A binder for this ATP-binding protein from Eubacteriales has two kinds of chemistry to satisfy. The site offers a strand edge, with backbone groups available for hydrogen bonding, and beside it a largely nonpolar helix face, with charged side chains nearby.

The target sequence: MIKQEITLRVPGQKEYALVLRLALGGVAMLKDLDAGALDDLRNASDEAVDCLLHQGRDVSWLTLYVLDGGDKLTIRICAEFTGEGGLTIDADEAEVSRAVLETLIPEVEMCQQDCGCIEAISLTLKKAVAMGA

The starting design, a 92-residue minibinder: NDSHVVVELELRTNDPDKIIRIKFHIQPPDDDDAVEFDWEEFEELLSPIAVAFFRAVLEAVKLLPKDKNLSLRIEILDEDGKVTASFKIAKQ

Folding the sequences together gives this model.
């Protein structure tokens, strides 16, 4: 069962990304995470926010969700765009962004609109409890 | 009129059927004094994880760059969107 623990919404500007980064400090209360996982998650979240903010479209809001699936933790960051959608990035640029994120987080999912614009990035970690892998 | 929301936060309470919404506003200074708010009583409504996120967000908002002549105000809302508390926070 997935529990949505937190929803955090800030204006879609670089300076407010700091709020998202620091708010991830709450993840430290999850005793099942590896000691370095918070640092990796913060760095991956910074890269995800940078990706969402630099697609040639103005972003009105960034929303961060913390989703606890019991054995997995998902951080999902969504962008709300202002105005009309346009072509922002091609598929190759999206794959580069995915590759960078995957160096930090094992499971990365990107939700793209038909135009290629990435509207959400999900970063999923396995919790360390009873490591079966 | 010059007030604007800079953070919206939803937190799970200890009651699984209920959430608490918090809005952080930047606004011009006004005549109202900062109100002493019982943070411990408020945090007792929240799960331990929600408390950790709330504290992290509160500290992060205090670090946001803003005009020194602006103040920070918090609204606490119930699940129906009704404001149940509103107060200024000290910038300390």
């Amino acid at each position: 069962m997935i529990k949505q623990e937190i929803t955090l919404r800030v204006p879609g500007q670089k300076e407010y990304a700091l709020v998202l980064r620091l708010a991830l400090g709450g993840v430290a209360m999850l005793k099942d995470l590896d000691a370095g996982a918070l640092d990796d998650l913060r760095n991956a979240s910074d890269e995800a926010v940078d990706c969402l903010l630099h697609q040639g479209r103005d972003v009105s809001w960034l929303t961060l969700y913390v989703l606890d699936g019991g054995d997995k933790l998902t951080i999902r960051i969504c962008a709300e765009f202002t105005g009309e959608g346009g072509l922002t990035i091609d598929a190759d640029e999206a794959e580069v962004s995915r590759a960078v994120l995957e160096t930090l987080i094992p499971e990365v999912e990107m939700c793209q609109q038909d135009c290629g614009c990435i509207e959400a990035i999900s970063l999923t970690l396995k919790k360390a409890v009873a490591m079966g892998a | 009129n010059d007030s604007h929301v800079v953070v919206e936060l939803e937190l799970r309470t200890n009651d699984p059927d209920k959430i608490i919404r918090i809005k952080f506003h930047i606004q011009p200074p006004d005549d109202d004094d900062a109100v002493e708010f019982d943070w411990e009583e408020f945090e007792e409504l929240l799960s331990p994880i929600a408390v950790a996120f709330f504290r992290a967000v509160l500290e992060a908002v205090k670090l946001l760059p803003k005009d020194k002549n602006l103040s920070l105000r918090i609204e606490i809302l119930d699940e129906d969107g009704k404001v149940t508390a509103s107060f200024k926070i000290a910038k300390q």

All structures and binding changes here were predicted by computation, not observed in experiments. The binder's first strand paired with the target's strand from Glu5 to Arg9, while its second helix lay across the target's helix from Tyr16 onward. This design was the first baseline. Every edit refers to a binder residue.

The first mutant combined Leu11 to Met, Ser47 to Leu and Ala52 to Leu, and computed binding went down sharply. On the strand, Met11 only grazed the target's Ile6, which leucine had packed against. Position 47, in a loop, made no lasting contact either way. Leu52 kept the target's Met29 but lost Gly26, and nearby helix contacts disappeared, suggesting that its bulk held the helices apart.

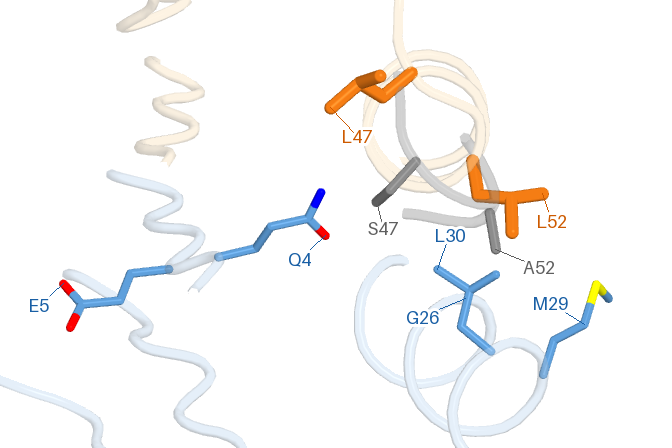
Ala52 to Leu and Ser47 to Leu near the target's Glu5, Gly26 and Met29, with old side chains gray, new ones orange and target residues blue. Each close-up shows one of several predicted models, with close polar atoms joined by dashes; the text goes by what most predictions agree on, which may be fewer bonds.

Leu9 to Phe, Phe53 to Arg and Val57 to Thr were together predicted to impair binding severely, leaving no reliable pose. The original residues had covered nonpolar target surface: Leu9 at Leu8, Val57 at Leu8 and Ala23, and Phe53 across Ile6, Ala23, Gly26, Val27 and Val66. Burying a charge and a hydroxyl there was probably costly.

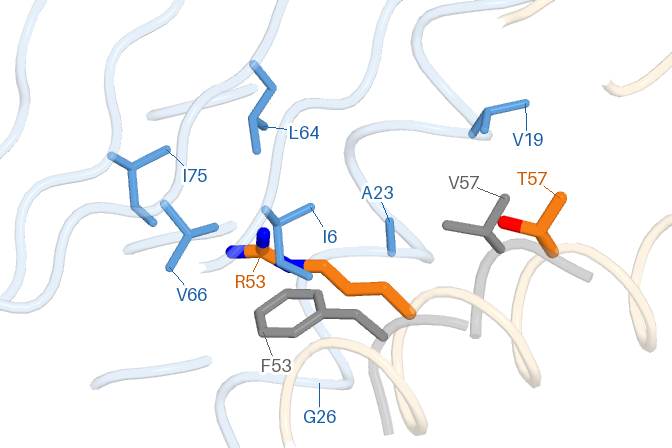
Phe53 to Arg and Val57 to Thr, overlaid on the baseline pose near the target's Ile6, Ala23 and Val66.

With Glu10 to Thr and Phe53 to Val, computed binding stayed about level, and the baseline stood. Thr10 preserved the backbone hydrogen bond to the target's Thr7. Val53 reached only the target's Ile6, so the ring's broad coverage appeared dispensable in this combination.

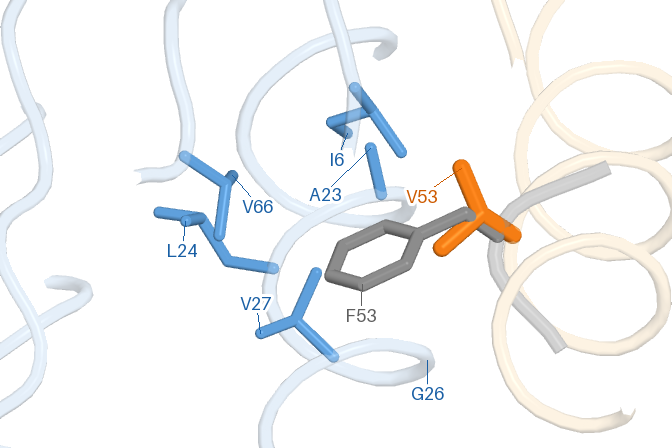
Phe53 to Val beside the target's Ile6, Ala23 and Val27.

Val6 to Arg with Glu8 to Gly sent computed binding far down, and no dependable pose emerged. Val6 had rested on the target's Tyr16, while Glu8 had formed a backbone hydrogen bond and a salt bridge with its Arg9. Flexible glycine may have loosened the strand, and the added positive charge may have repelled that arginine.

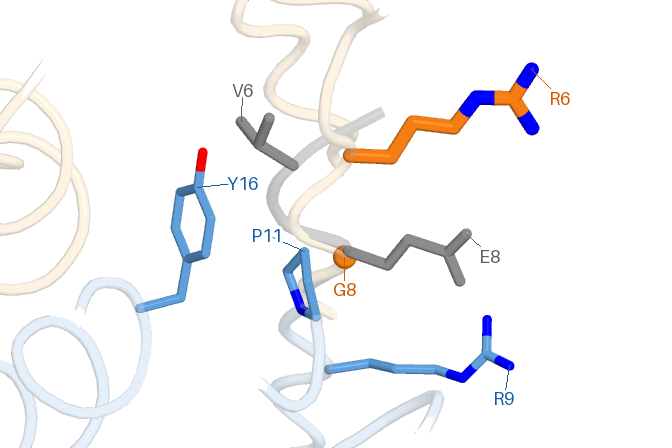
Glu8 to Gly and Val6 to Arg near the target's Arg9, Pro11 and Tyr16.

Val5 to Ala, Glu8 to Phe and Ala52 to Pro were predicted to improve binding, and this mutant became the baseline. Ala5 settled against the target's Tyr16, where valine had only skimmed Pro11 and Trp61. Phe8 gave up the salt bridge but kept the backbone bond, packing against the target's Arg9 and Trp61. An exposed salt bridge competes with water, so burying ring surface may have been a good trade. Compact Pro52 held the target's Gly26 and exchanged Met29 for Leu30. No edit could be credited alone.

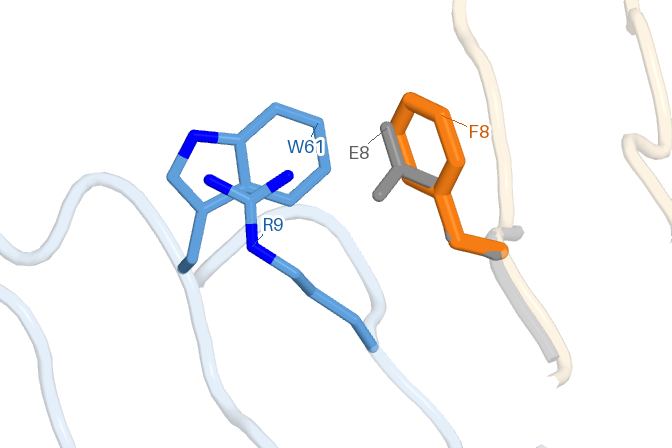
Glu8 to Phe with the target's Arg9 and Trp61.

The next mutant carried Leu9 to Ala, Glu10 to Arg and Pro52 to Leu. Computed binding fell steeply, without a credible pose. Alanine removed most of the side chain that had met the target's Leu8, arginine reversed the charge opposite its Thr7, and leucine again put bulk over its Gly26. Any of these could have contributed.

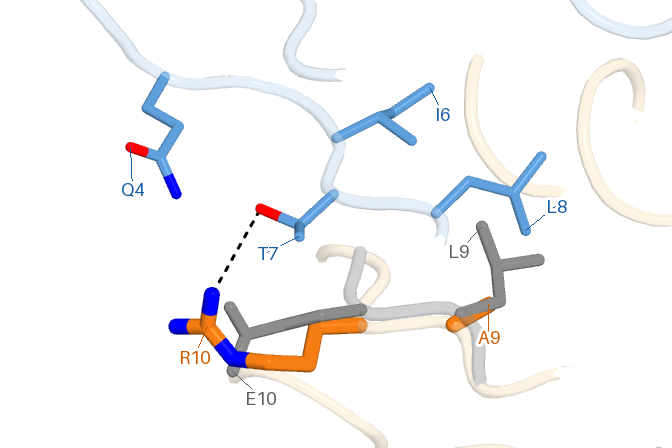
Glu10 to Arg and Leu9 to Ala across from the target's Ile6, Thr7 and Leu8.

Leu9 to Tyr, Phe53 to Asp and Leu64 to Trp were predicted to impair binding greatly, and the complex could not be placed with confidence. Aspartate introduced a charge where phenylalanine had covered the target's Ile6, Leu8 and Val27, a likely desolvation penalty. The larger rings may also have crowded its Leu8, Tyr16 and Val19.

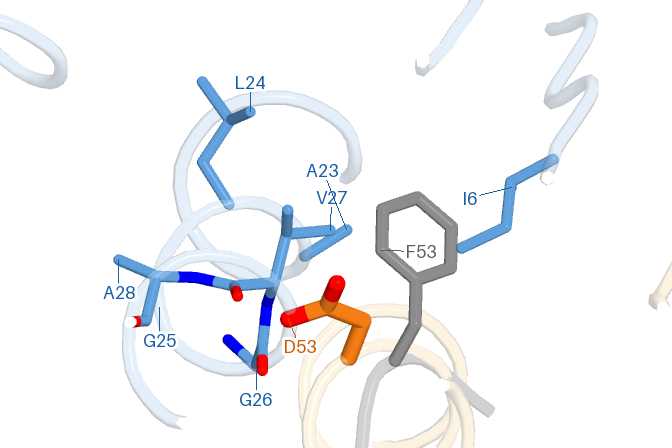
Phe53 to Asp, superimposed on the baseline pose near the target's Ile6, Ala23 and Val27.

After Leu11 to His and Ile26 to Leu, computed binding went down a long way. His11 still met the target's Ile6, and position 26, on the second strand, remained marginal to its Tyr16. However, the binder's Phe8 and Leu9 lost their packing, which new contacts to the target's Lys3 and Glu15 did not offset. The polar ring may have unsettled the paired strand.

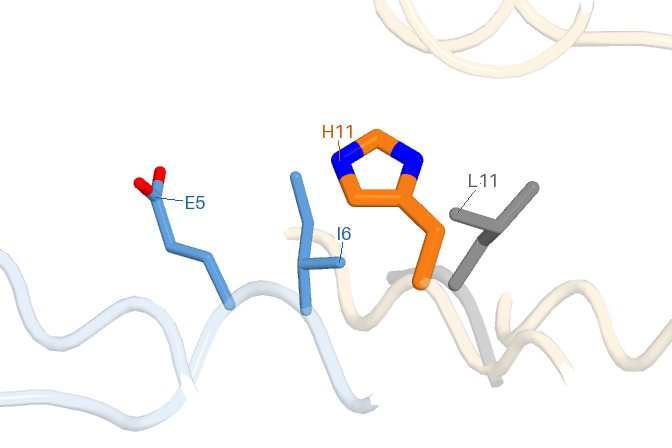
Leu11 to His next to the target's Glu5 and Ile6.

Arg12 to Tyr, Pro52 to Arg and Leu64 to Phe brought a large drop in computed binding. Tyr12 lay against the target's Gln4 and Glu5 but lost arginine's hydrogen bonds to their backbone. Arg52 left the target's Gly26 and Leu30 and merely brushed Met29. Phe64 added the target's Glu15 to its contacts, but strand pairing and close helix packing had both suffered.

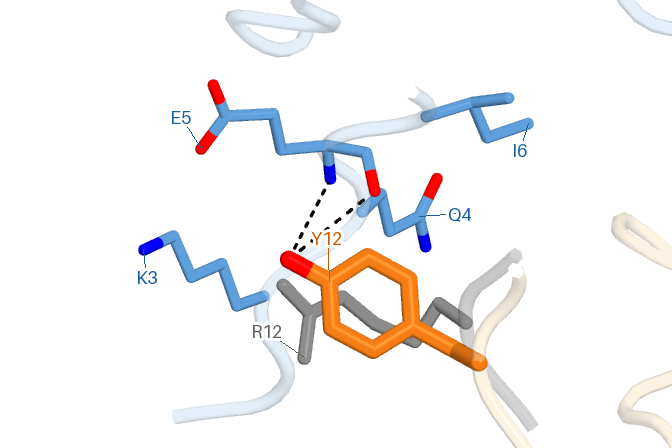
Arg12 to Tyr alongside the target's Gln4 and Glu5.

Arg12 to Asn, Ala60 to Tyr and Leu64 to Val were predicted to impair binding heavily. Asn12 retained the backbone bond to the target's Glu5. Tyr60 left the target's Leu22 and spread toward Glu15, Tyr16 and Leu18, while Val64 lost steady contact. The binder's Ile49 and Val57 also lost packing, as though tyrosine had wedged the helix out of position.

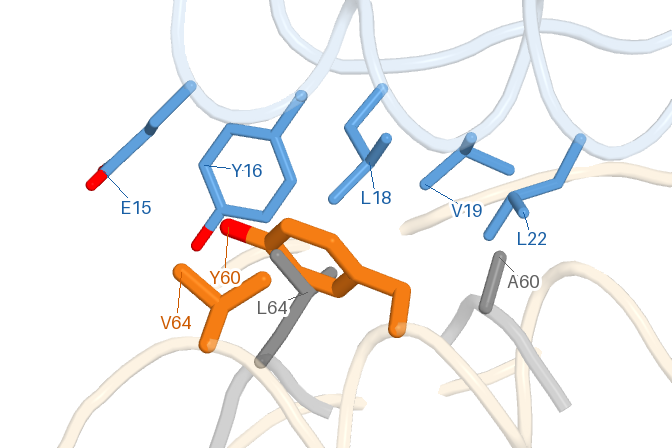
Ala60 to Tyr and Leu64 to Val facing the target's Tyr16, Val19 and Leu22.

Phe8 to Trp plus Phe53 to Met left computed binding essentially unchanged, so neither was kept. Trp8 held the target's Arg9 through backbone and side chain, though it lost Trp61. Met53 covered the target's Ile6, Gly26, Val27 and Leu30, apparently an adequate nonpolar substitute.

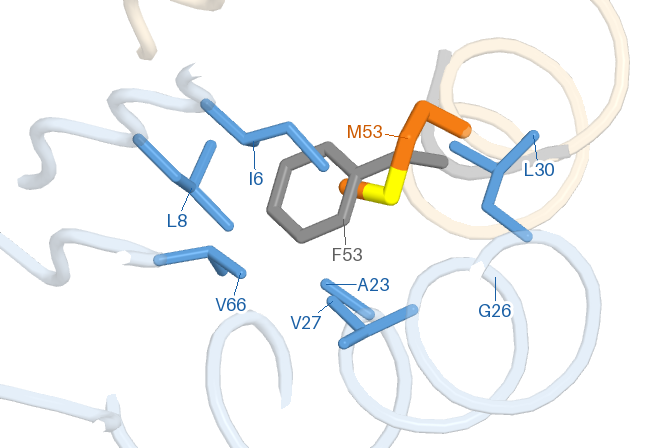
Phe53 to Met among the target's Ile6, Gly26, Val27 and Leu30.

For Phe8 to Met with Arg12 to Lys, computed binding went down. Met8 stayed on the target's Arg9 but lost Trp61, and Lys12 no longer hydrogen-bonded to its Gln4 or Glu5. Since the tryptophan mutant had lost Trp61 without a net penalty, the weakened pairing or the missing ring seemed likelier causes.

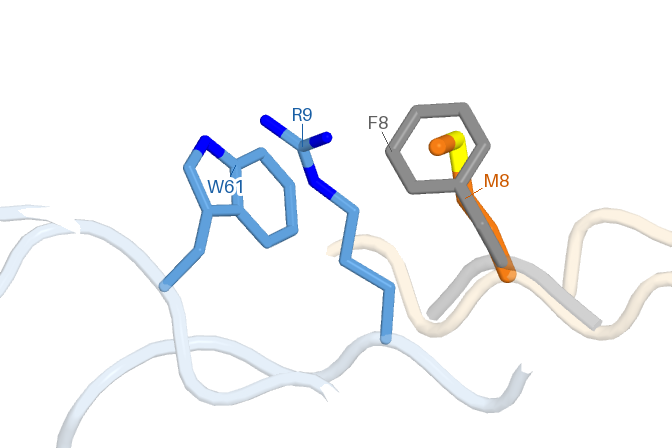
Phe8 to Met near the target's Arg9 and Trp61.

Ser47 to Gly, Ile49 to Leu and Phe53 to Met made little difference to computed binding and were set aside. Gly47 dropped a faint contact with the target's Glu5, while Leu49 left Glu5 and loosened from Leu30. Met53 covered the same patch as in the earlier methionine mutant. This end of the helix seemed to tolerate modest substitutions.

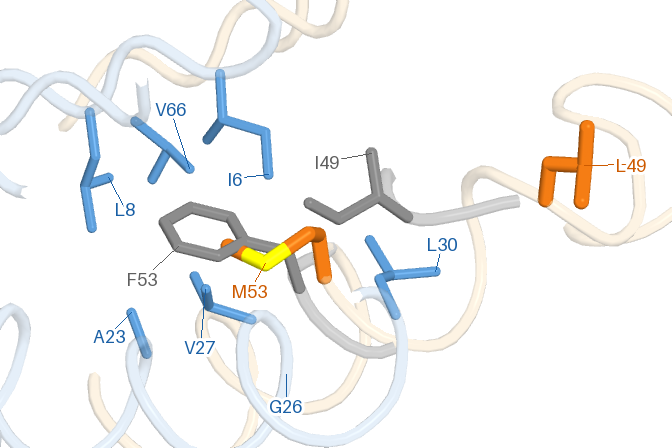
Phe53 to Met and Ile49 to Leu near the target's Ile6, Val27 and Leu30.

With Arg12 to Ala and Leu64 to Ile, computed binding went up, giving a new baseline. Ala12 lost the hydrogen bond to the target's Gln4 but kept the backbone pairing with Glu5 and packed against it. The binder's Ser47 now hydrogen-bonded to that glutamate, perhaps using room that arginine had vacated, and its Ile49 reached the target's Asp68. Ile64 kept the target's Tyr16 and Val19 and added Glu15. Each edit's share remained unresolved.

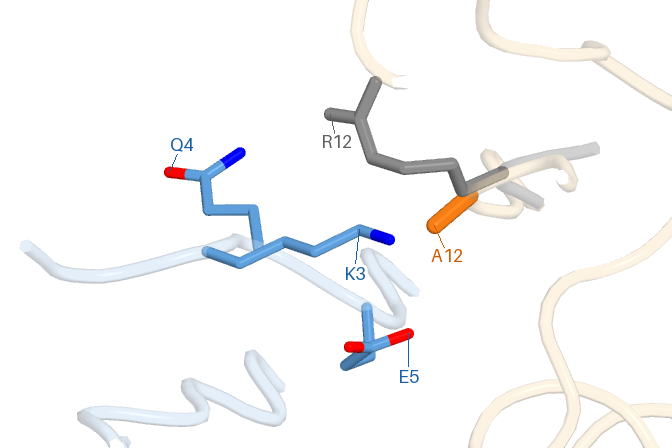
Arg12 to Ala opposite the target's Lys3, Gln4 and Glu5.

Ala5 to Pro, Val6 to Thr and Lys68 to Arg were predicted to impair binding substantially. Pro5 lost the target's Tyr16, and Thr6 lost valine's light contacts around its Pro11. In the loop, Arg68 preserved the salt bridge to the target's Glu15. Proline lacks a backbone NH and may have distorted the start of the strand.

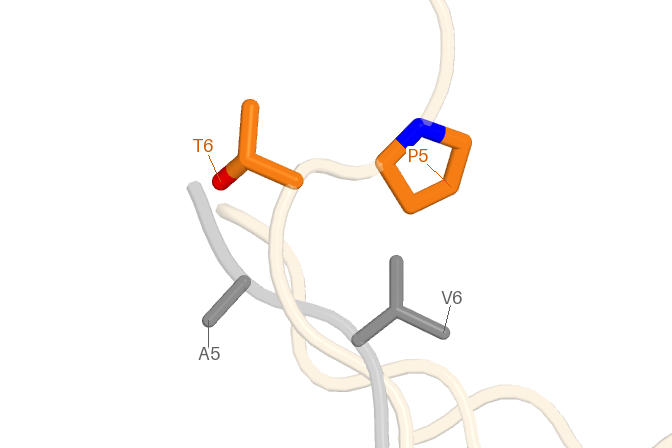
Ala5 to Pro and Val6 to Thr, with the old binder laid onto the new pose and no target residue near enough to draw.

Under Val6 to Ile, Ile26 to Gln and Ala56 to Leu, computed binding went down markedly. Ile6 gained the target's Tyr16 as the binder's Ala5 and Val7 lost it, and Gln26 stayed peripheral. Leu56 gave up alanine's close fit on the target's Ala23 for glancing contacts, suggesting too little room between the helices.

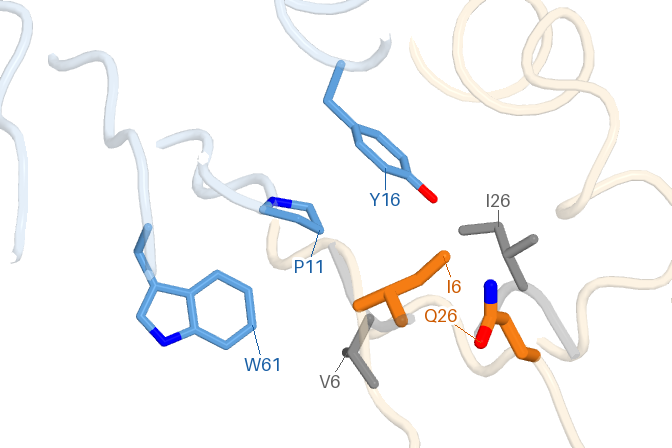
Val6 to Ile and Ile26 to Gln near the target's Pro11, Tyr16 and Trp61.

The best design was therefore the baseline carrying Val5 to Ala, Glu8 to Phe, Arg12 to Ala, Ala52 to Pro and Leu64 to Ile. It had a confidently modelled interface and was predicted to bind far better than the start.

Its sequence: NDSHAVVFLELATNDPDKIIRIKFHIQPPDDDDAVEFDWEEFEELLSPIAVPFFRAVLEAVKLIPKDKNLSLRIEILDEDGKVTASFKIAKQ

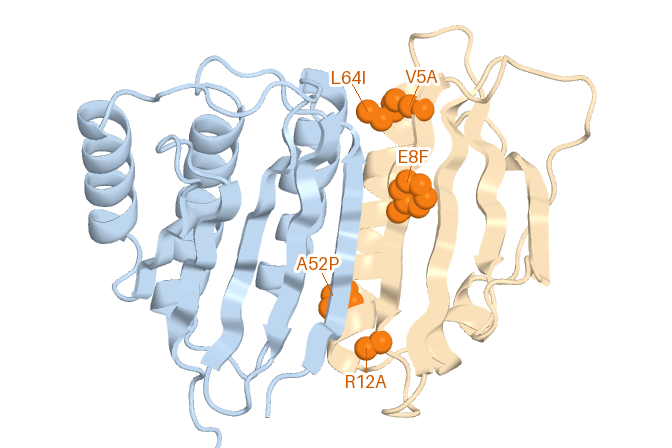
The whole final complex, with the target pale blue, the binder pale orange and side chains that differ from the start as orange spheres.

The predictions favored a binder whose positions 8, 10 and 12 kept their backbone bonds to the target's Arg9, Thr7 and Glu5. An aromatic ring suited position 8, and alanine suited 12, with Ser47 nearby to hydrogen-bond to that glutamate. Leucines at 9 and 11 covered the target's Leu8 and Ile6, while the binder's Ala5 and Val7 met its Tyr16.

Along the binder's helix, the predictions favored compact residues at 52, 56 and 60, facing the target's Gly26, Ala23 and Val19, and nonpolar ones at 53 and 57, with some latitude in size at 53. Isoleucine suited 64, and Lys68 supplied a salt bridge to the target's Glu15. They disfavored mutants with charge at 53, bulk at the compact positions, replacements for the strand leucines, or glycine or proline in the first strand. Because edits always came in groups, these preferences remained inferences.